User: What chemical problem does a binder face on the CSD domain-containing protein from Chondromyces?

Advisor: The site is a face of beta strands where aromatic and aliphatic side chains lie among lysines, an arginine and acidic loops. A binder must cover the oily part while accommodating the charges around it. All structures and binding outcomes here are computed predictions, and none comes from an assay.

User: The target sequence is: MATGTVFYFSKDKGMGVIKQDGDDAQVRVLAADIEEPETKHLITGQKVEFEVSAGAEALRALNVRVV

The starting nanobody is: QVQLQESGGGLVQAGGSLRLSCAASERSDNIEIMGWFRQGPGKEREFAAAINLSDGSTYYADSVKGRFTISRDNDKNTVYLQMNSLKPDDTAVYYCAAPYVYRSRRSGKYTLEVYWGQGTQVTVSS

A model of the two together, with the target as the first chain:
Amino acid sequence: MATGTVFYFSKDKGMGVIKQDGDDAQVRVLAADIEEPETKHLITGQKVEFEVSAGAEALRALNVRVV
Amino acid sequence: QVQLQESGGGLVQAGGSLRLSCAASERSDNIEIMGWFRQGPGKEREFAAAINLSDGSTYYADSVKGRFTISRDNDKNTVYLQMNSLKPDDTAVYYCAAPYVYRSRRSGKYTLEVYWGQGTQVTVSS
Repeated sequence: MATGTVFYFSKDKGMGVIKQDGDDAQVRVLAADIEEPETKHLITGQKVEFEVSAGAEALRALNVRVV
Repeated sequence: QVQLQESGGGLVQAGGSLRLSCAASERSDNIEIMGWFRQGPGKEREFAAAINLSDGSTYYADSVKGRFTISRDNDKNTVYLQMNSLKPDDTAVYYCAAPYVYRSRRSGKYTLEVYWGQGTQVTVSS
């Protein structure tokens, strides 16, 4: 279980980036991995919880929830 | 490729003001948002403020809301952070950042990389 702050999310491209707490790592997020039932996007500045997984090119955030 | 250059940091008394600038080395349609993160002594780097370069929407961390104002000058590829009512807790290195969005040649899908400036020190004395 990791936490962070959304830096950017593109609704058009269905992806964005989270600045992870406790680490300078940047973690990518895809719309499909957002667990909000009604919305598949995030807003800059939102605090989030997520699981970190290794992706093909970068770290990915899974099971992303706004807190 | 794109480089970010911060300026405007320094030493200021509590209650004072500073204005930070972040200039991007070139205009790019691949950068939609620019923002500021800060890292205080012994603390994690944290989000402070951001501005969408297309529509001018602004976003602030709760800790700076009402005291800091982010703005842009698209003709100069520059964003500004006006910091008012400064407190000792605002002491930090302030980093400019921008996500650069592109299509990966490997996957053909959109991805991004965040570019960071070198940081500028802000010190607020009591």

Numbering runs sequentially along each chain, with no antibody scheme. Each mutant is compared with the parent, the best design so far. With I33A and Y110E, is the binder predicted to become less sticky?

Advisor: Yes, much less sticky in the prediction. In CDR1, alanine keeps I33's contact with target Y8 but no longer reaches T44. In CDR3, glutamate lies against target K13 as the tyrosine did, without forming a salt bridge. Binder V101 also loses target Y8 and M15. Thinner nonpolar packing may be the cost, though the edits are not separated.

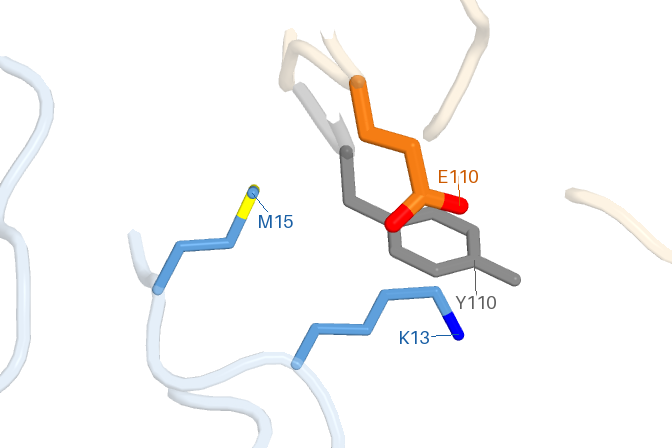
Binder Y110E near target K13 and M15, with the old side chain gray, the new one orange and target residues blue. Each close-up shows one of several predicted models, with close polar atoms joined by dashes; the discussion ignores those that don't recur across predictions.

User: Do I33E and S104D give better predicted affinity than the parent has?

Advisor: No, far poorer predicted affinity. Binder E33 gains a hydrogen bond to target T44, but brings charge beside the Y8 ring. In CDR3, D104 loses the serine's hydrogen bond to target E57, plausibly because the acids repel. Nearby binder packing on target Y8 and M15 also thins.

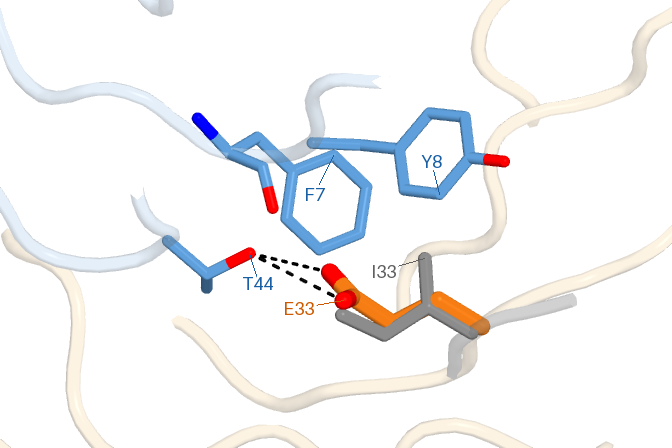
Binder I33E with target F7, Y8 and T44.

User: Is the G35K, R106P mutant modelled as a poorer binder?

Advisor: Yes, a much poorer one, and the model cannot place it reliably. Binder G35, in CDR1, only grazes target F7, so lysine may crowd that ring. Proline removes R106's salt bridge to target E57 and could distort CDR3.

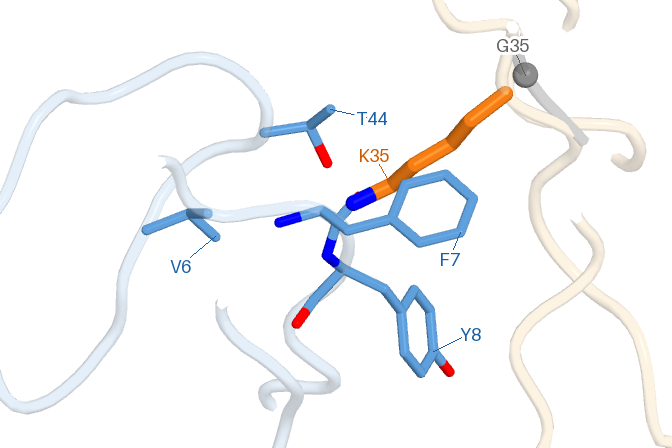
Binder G35K overlaid on the parent's pose, with target V6, F7, Y8 and T44.

User: Do V101I and L112R tend to improve or spoil predicted binding?

Advisor: They spoil it badly in the prediction, leaving no trustworthy complex. In the parent's CDR3, V101 touches target Y8, K13 and M15, while L112 covers Y8, M15, G16 and V17. Arginine on that oily patch, near target R28, seems the likelier problem.

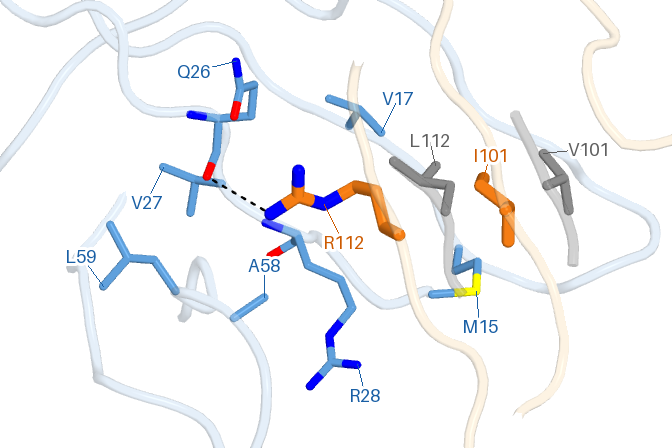
Binder L112R and V101I, with target residues including M15, V17, Q26 and R28.

User: True or false: P99E with R106G would favor predicted binding.

Advisor: False; the model strongly disfavors it and finds no dependable arrangement. Binder P99, in CDR3, rests on target F7 and Y8, where a carboxylate would probably be costly to bury. Glycine also gives up R106's salt bridge to target E57.

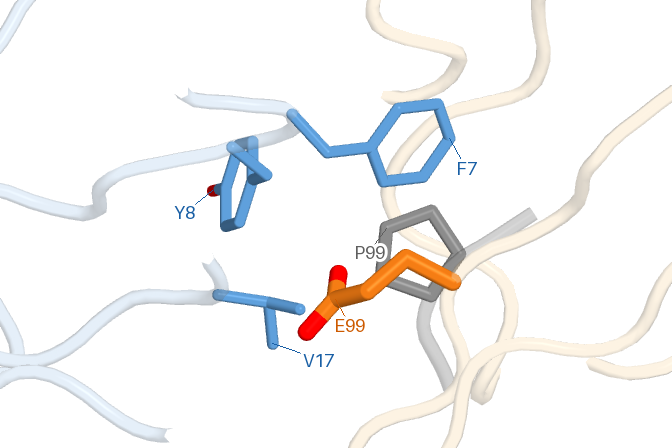
Binder P99E with target F7, Y8 and V17.

User: Would L112I and V114I help or hurt the predicted interaction?

Advisor: Help, by the prediction, and this mutant becomes the parent. Binder I112 keeps target M15, G16 and V17, loses Y8, and shifts its backbone hydrogen bond from R28 to Q26. Further along CDR3, I114 keeps the valine's contacts with target F7, V17 and Q26. Isoleucine suits an extended backbone and may fill this space better, but the contacts show no obvious gain.

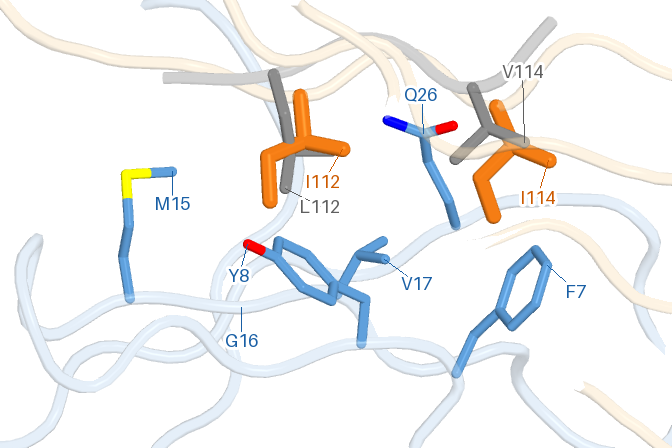
Binder L112I and V114I with target F7, Y8, M15, G16, V17 and Q26.

User: With I112L and I114L, is the binder expected to become less sticky?

Advisor: Yes, less sticky in the model. Binder L112 regains target Y8, and binder E32 gains a salt bridge to target K13, but L114 loses target V17. Leucine and isoleucine are isomers, so shape probably matters here as well as greasiness.

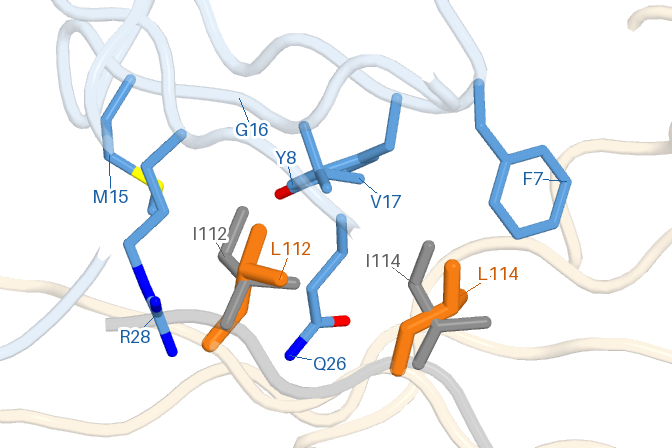
Binder I112L and I114L, with target residues including F7, V17, Q26 and R28.

User: Do A97V and R106Y give better computed affinity?

Advisor: No, much poorer computed affinity. At the base of CDR3, valine touches target F7 as alanine did. Tyrosine makes no lasting target contact, though R106 only brushes target E57 in this parent. Binder W116 loses target K19. These changes hardly explain the drop, although position 97 may be cramped.

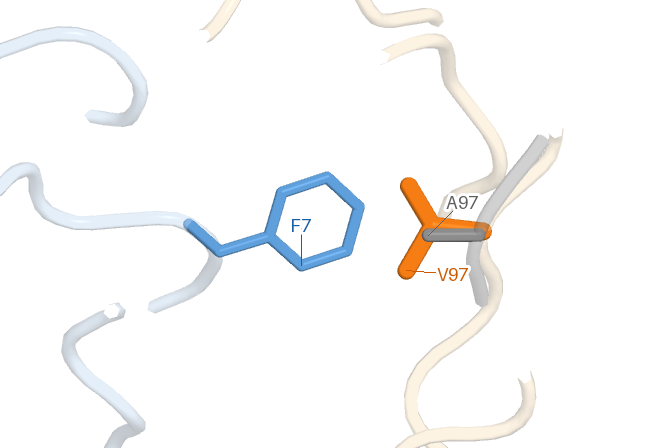
Binder A97V with target F7.

User: Is the Y110R, I112G mutant predicted to be a poorer binder?

Advisor: Yes, a poorer predicted binder. Binder R110 leaves the tyrosine's place on target K13 and M15 and meets E57 instead. Glycine at 112 loses the packing on target M15, G16 and V17, along with the backbone hydrogen bond to Q26. Both edits uncover M15, which may explain the decline.

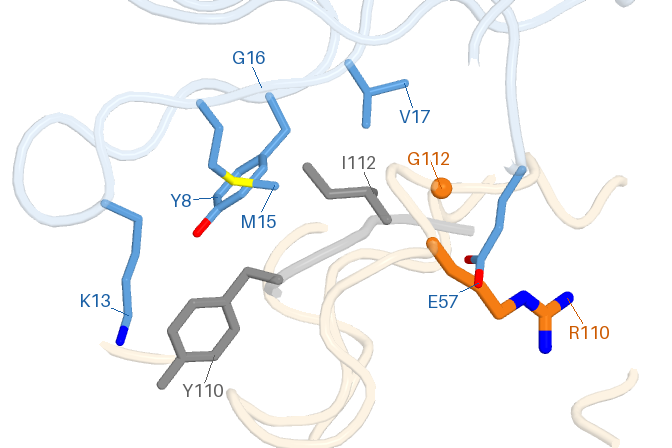
Binder I112G and Y110R with target Y8, K13, M15, G16, V17 and E57.

User: Do Y59H and V101D improve or spoil modelled binding?

Advisor: They spoil it in the model. In CDR2, histidine gains a hydrogen bond to the backbone of target T44 but loses the tyrosine's contact with I43. Binder D101 forms a salt bridge with target K13 but leaves Y8. The new polar bonds apparently do not repay the lost packing.

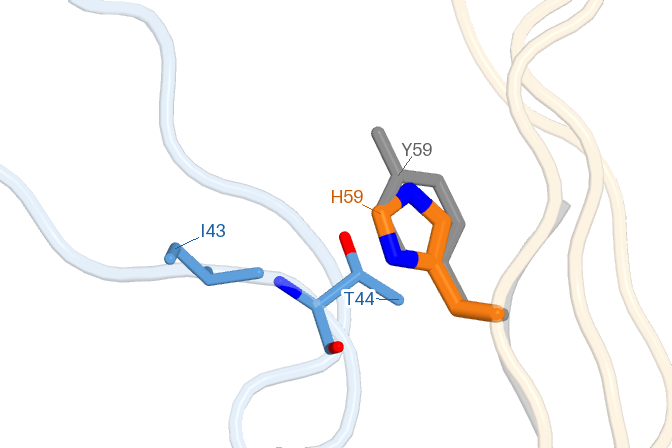
Binder Y59H with target I43 and T44.

User: True or false: E32K with P99A would favor predicted binding.

Advisor: True, predicted binding improves, and both edits join the parent. In CDR1, K32 still lies against target Y8, without the glutamate's hydrogen bond. A99 keeps the proline's contacts with target F7 and Y8. Binder I33 now reaches target F7 and binder I112 reaches target Y8, while binder E44 eases away from the like-charged target D21. Alanine may let the loop settle onto the rings, but neither edit is tested alone.

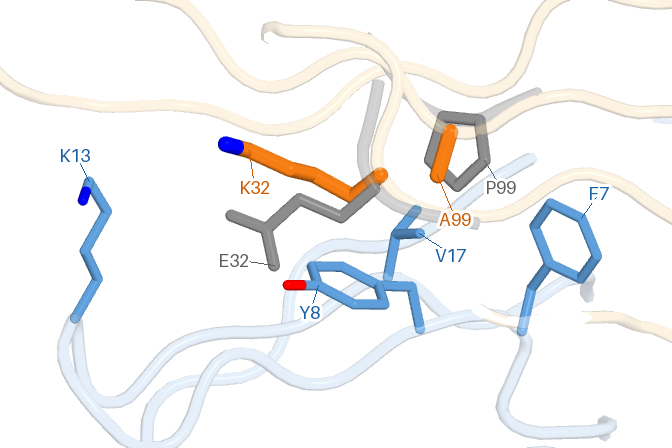
Binder P99A and E32K with target F7, Y8, K13 and V17.

User: Would G35R and I114V help or hurt the computed interaction?

Advisor: Hurt, severely, with no credible complex computed. Binder I114 covers target F7, V17, K19 and Q26, but valine served at that position in the starting design. Suspicion therefore falls on arginine which, like the earlier lysine, puts a long charged chain beside target F7.

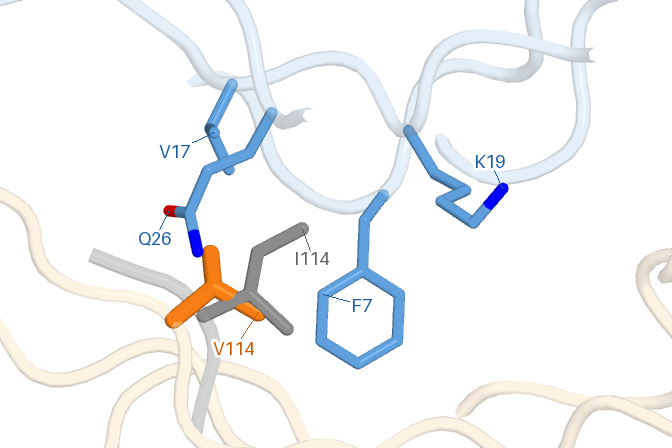
Binder I114V overlaid on the parent's pose, with target F7, V17, K19 and Q26.

User: With A97R and I112A, is the binder predicted to become less sticky?

Advisor: Yes, far less sticky in the prediction, and its placement is uncertain. Arginine replaces a small side chain against target F7, while alanine shortens the one covering target Y8, M15, G16 and V17. An earlier mutant still docks with glycine at 112, so crowding at 97 is the stronger suspect.

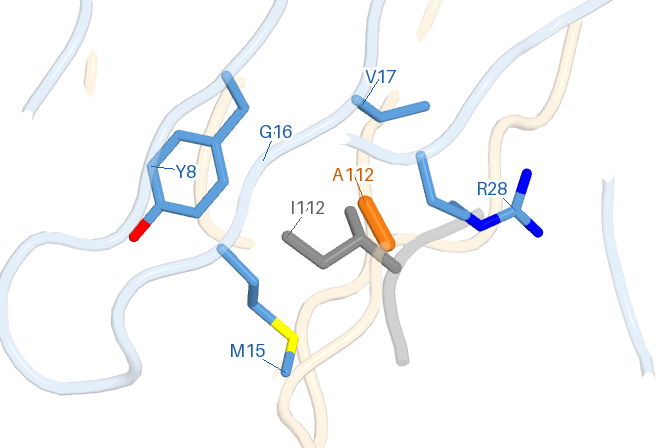
Binder I112A overlaid on the parent's pose, with target Y8, M15, G16, V17 and R28.

User: Do Y59N and I114S give better predicted affinity?

Advisor: No, far poorer predicted affinity. Binder N59 keeps target T44 but loses I43. S114 adds a hydrogen bond to target Q26 but gives up F7 and K19. Binder E113 gains a salt bridge to target R28, while binder S104 loses its bond to target E57. Again, polar gains seem unable to replace nonpolar coverage.

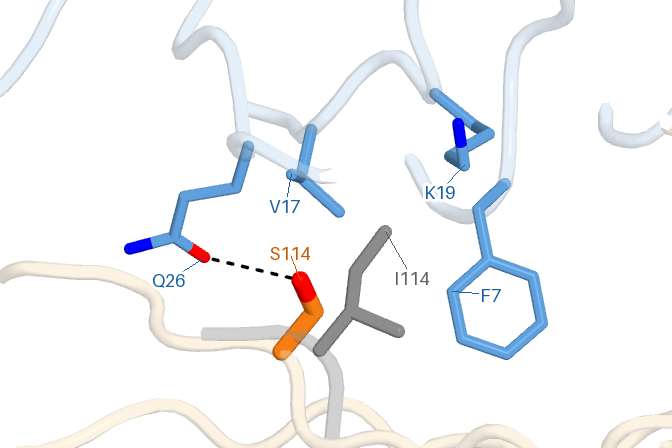
Binder I114S with target F7, V17, K19 and Q26.

User: Is the A97F, I112Y mutant a poorer binder in the model?

Advisor: Yes, a much poorer modelled binder. Binder F97 still touches target F7. Y112 covers the isoleucine's patch and hydrogen-bonds to the backbone of target M15, but loses the backbone bond to R28. Binder I33 and A99 both leave target F7, and A99 also leaves Y8, suggesting that the added bulk props the surfaces apart.

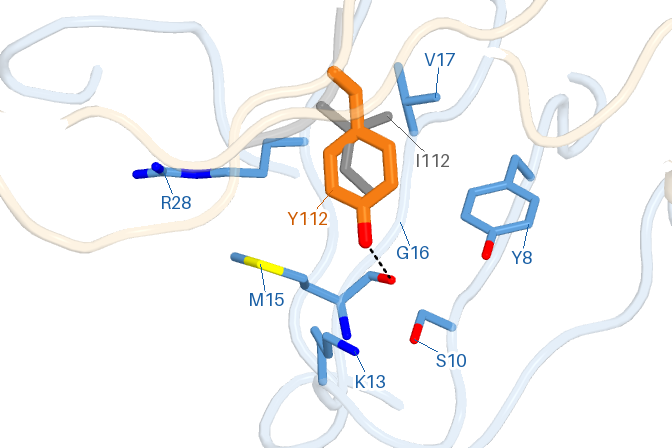
Binder I112Y, with target residues including Y8, M15, G16, V17 and R28.

User: Do S104L and I112V improve or spoil predicted binding?

Advisor: They seem to do neither in the prediction, so the parent stays. Binder L104 trades the serine's hydrogen bond for simple contact with target E57. V112 loses target Y8 but keeps M15, G16, V17 and the backbone bond to R28. Both changes look tolerable, unless their effects cancel.

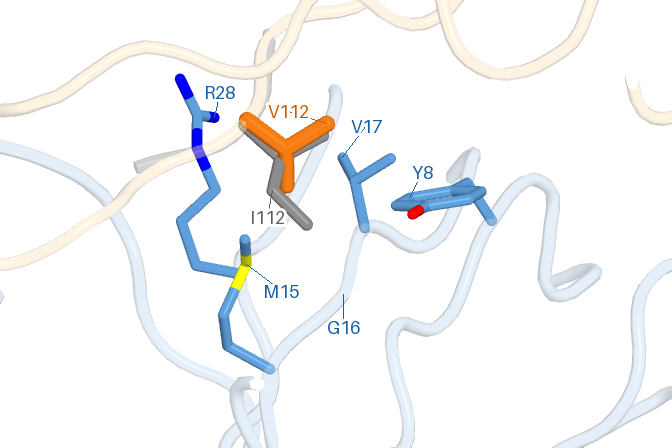
Binder I112V with target Y8, M15, G16, V17 and R28.

User: True or false: G35L with A98T would favor predicted binding.

Advisor: False; the prediction disfavors it. Binder L35 presses on target F7, which the glycine only grazed, while T98 in CDR3 skims that ring as alanine did. Binder I33 and A99 lose target F7, so leucine may displace existing packing to make its own.

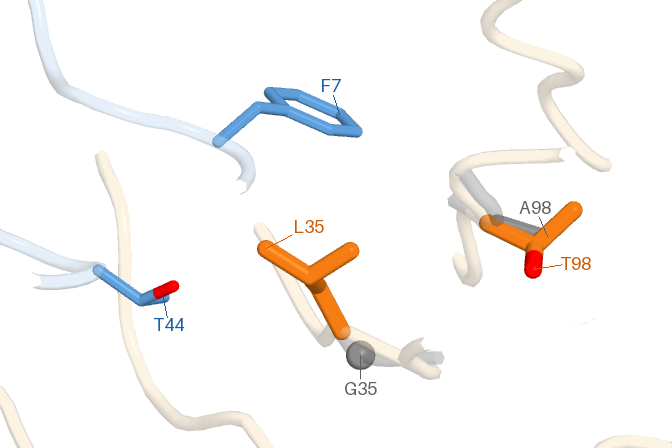
Binder G35L and A98T with target F7 and T44.

User: Which design comes out best, and what does this target want?

Advisor: The best predicted binder carries E32K, P99A, L112I and V114I, and its interface is modelled with confidence.

Its sequence is: QVQLQESGGGLVQAGGSLRLSCAASERSDNIKIMGWFRQGPGKEREFAAAINLSDGSTYYADSVKGRFTISRDNDKNTVYLQMNSLKPDDTAVYYCAAAYVYRSRRSGKYTIEIYWGQGTQVTVSS

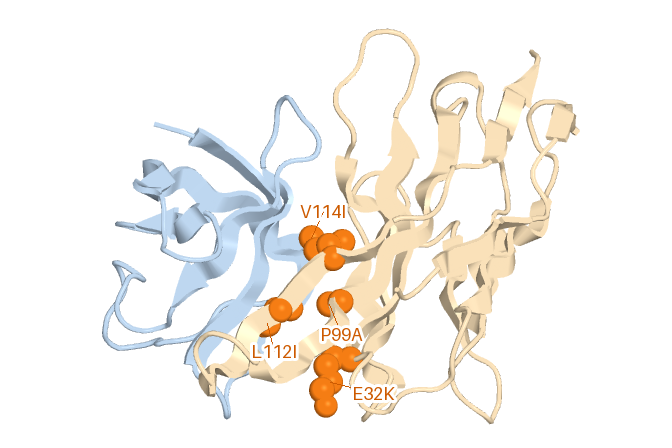
The final complex, with the target pale blue, the binder pale orange and side chains changed from the start as orange spheres.

The predictions favor close nonpolar coverage of target F7, Y8, M15 and V17. Binder 112 and 114 do best with beta-branched aliphatic side chains: isoleucine at both, with valine apparently tolerated at 112. Their backbones hydrogen-bond to target R28 and Q26. Around the target's rings, the favored binder residues are small at G35, A97 and A99 and aliphatic at I33 and V101, with K32 alongside Y8.

At the rim, binder Y59 covers target I43 and T44, Y110 covers K13 and M15, and S104 and R106 meet E57. Every mutant replacing R106 fares much worse in the model, though always with a second edit. The binder's framework F37 and F47, never varied, also lie against the target.

The predictions argue against bulk at binder 35 and 97, charge on the oily patch, an acid facing target E57, and trading packing for hydrogen bonds or salt bridges. Because all the edits come in pairs, these preferences for single positions remain inferences.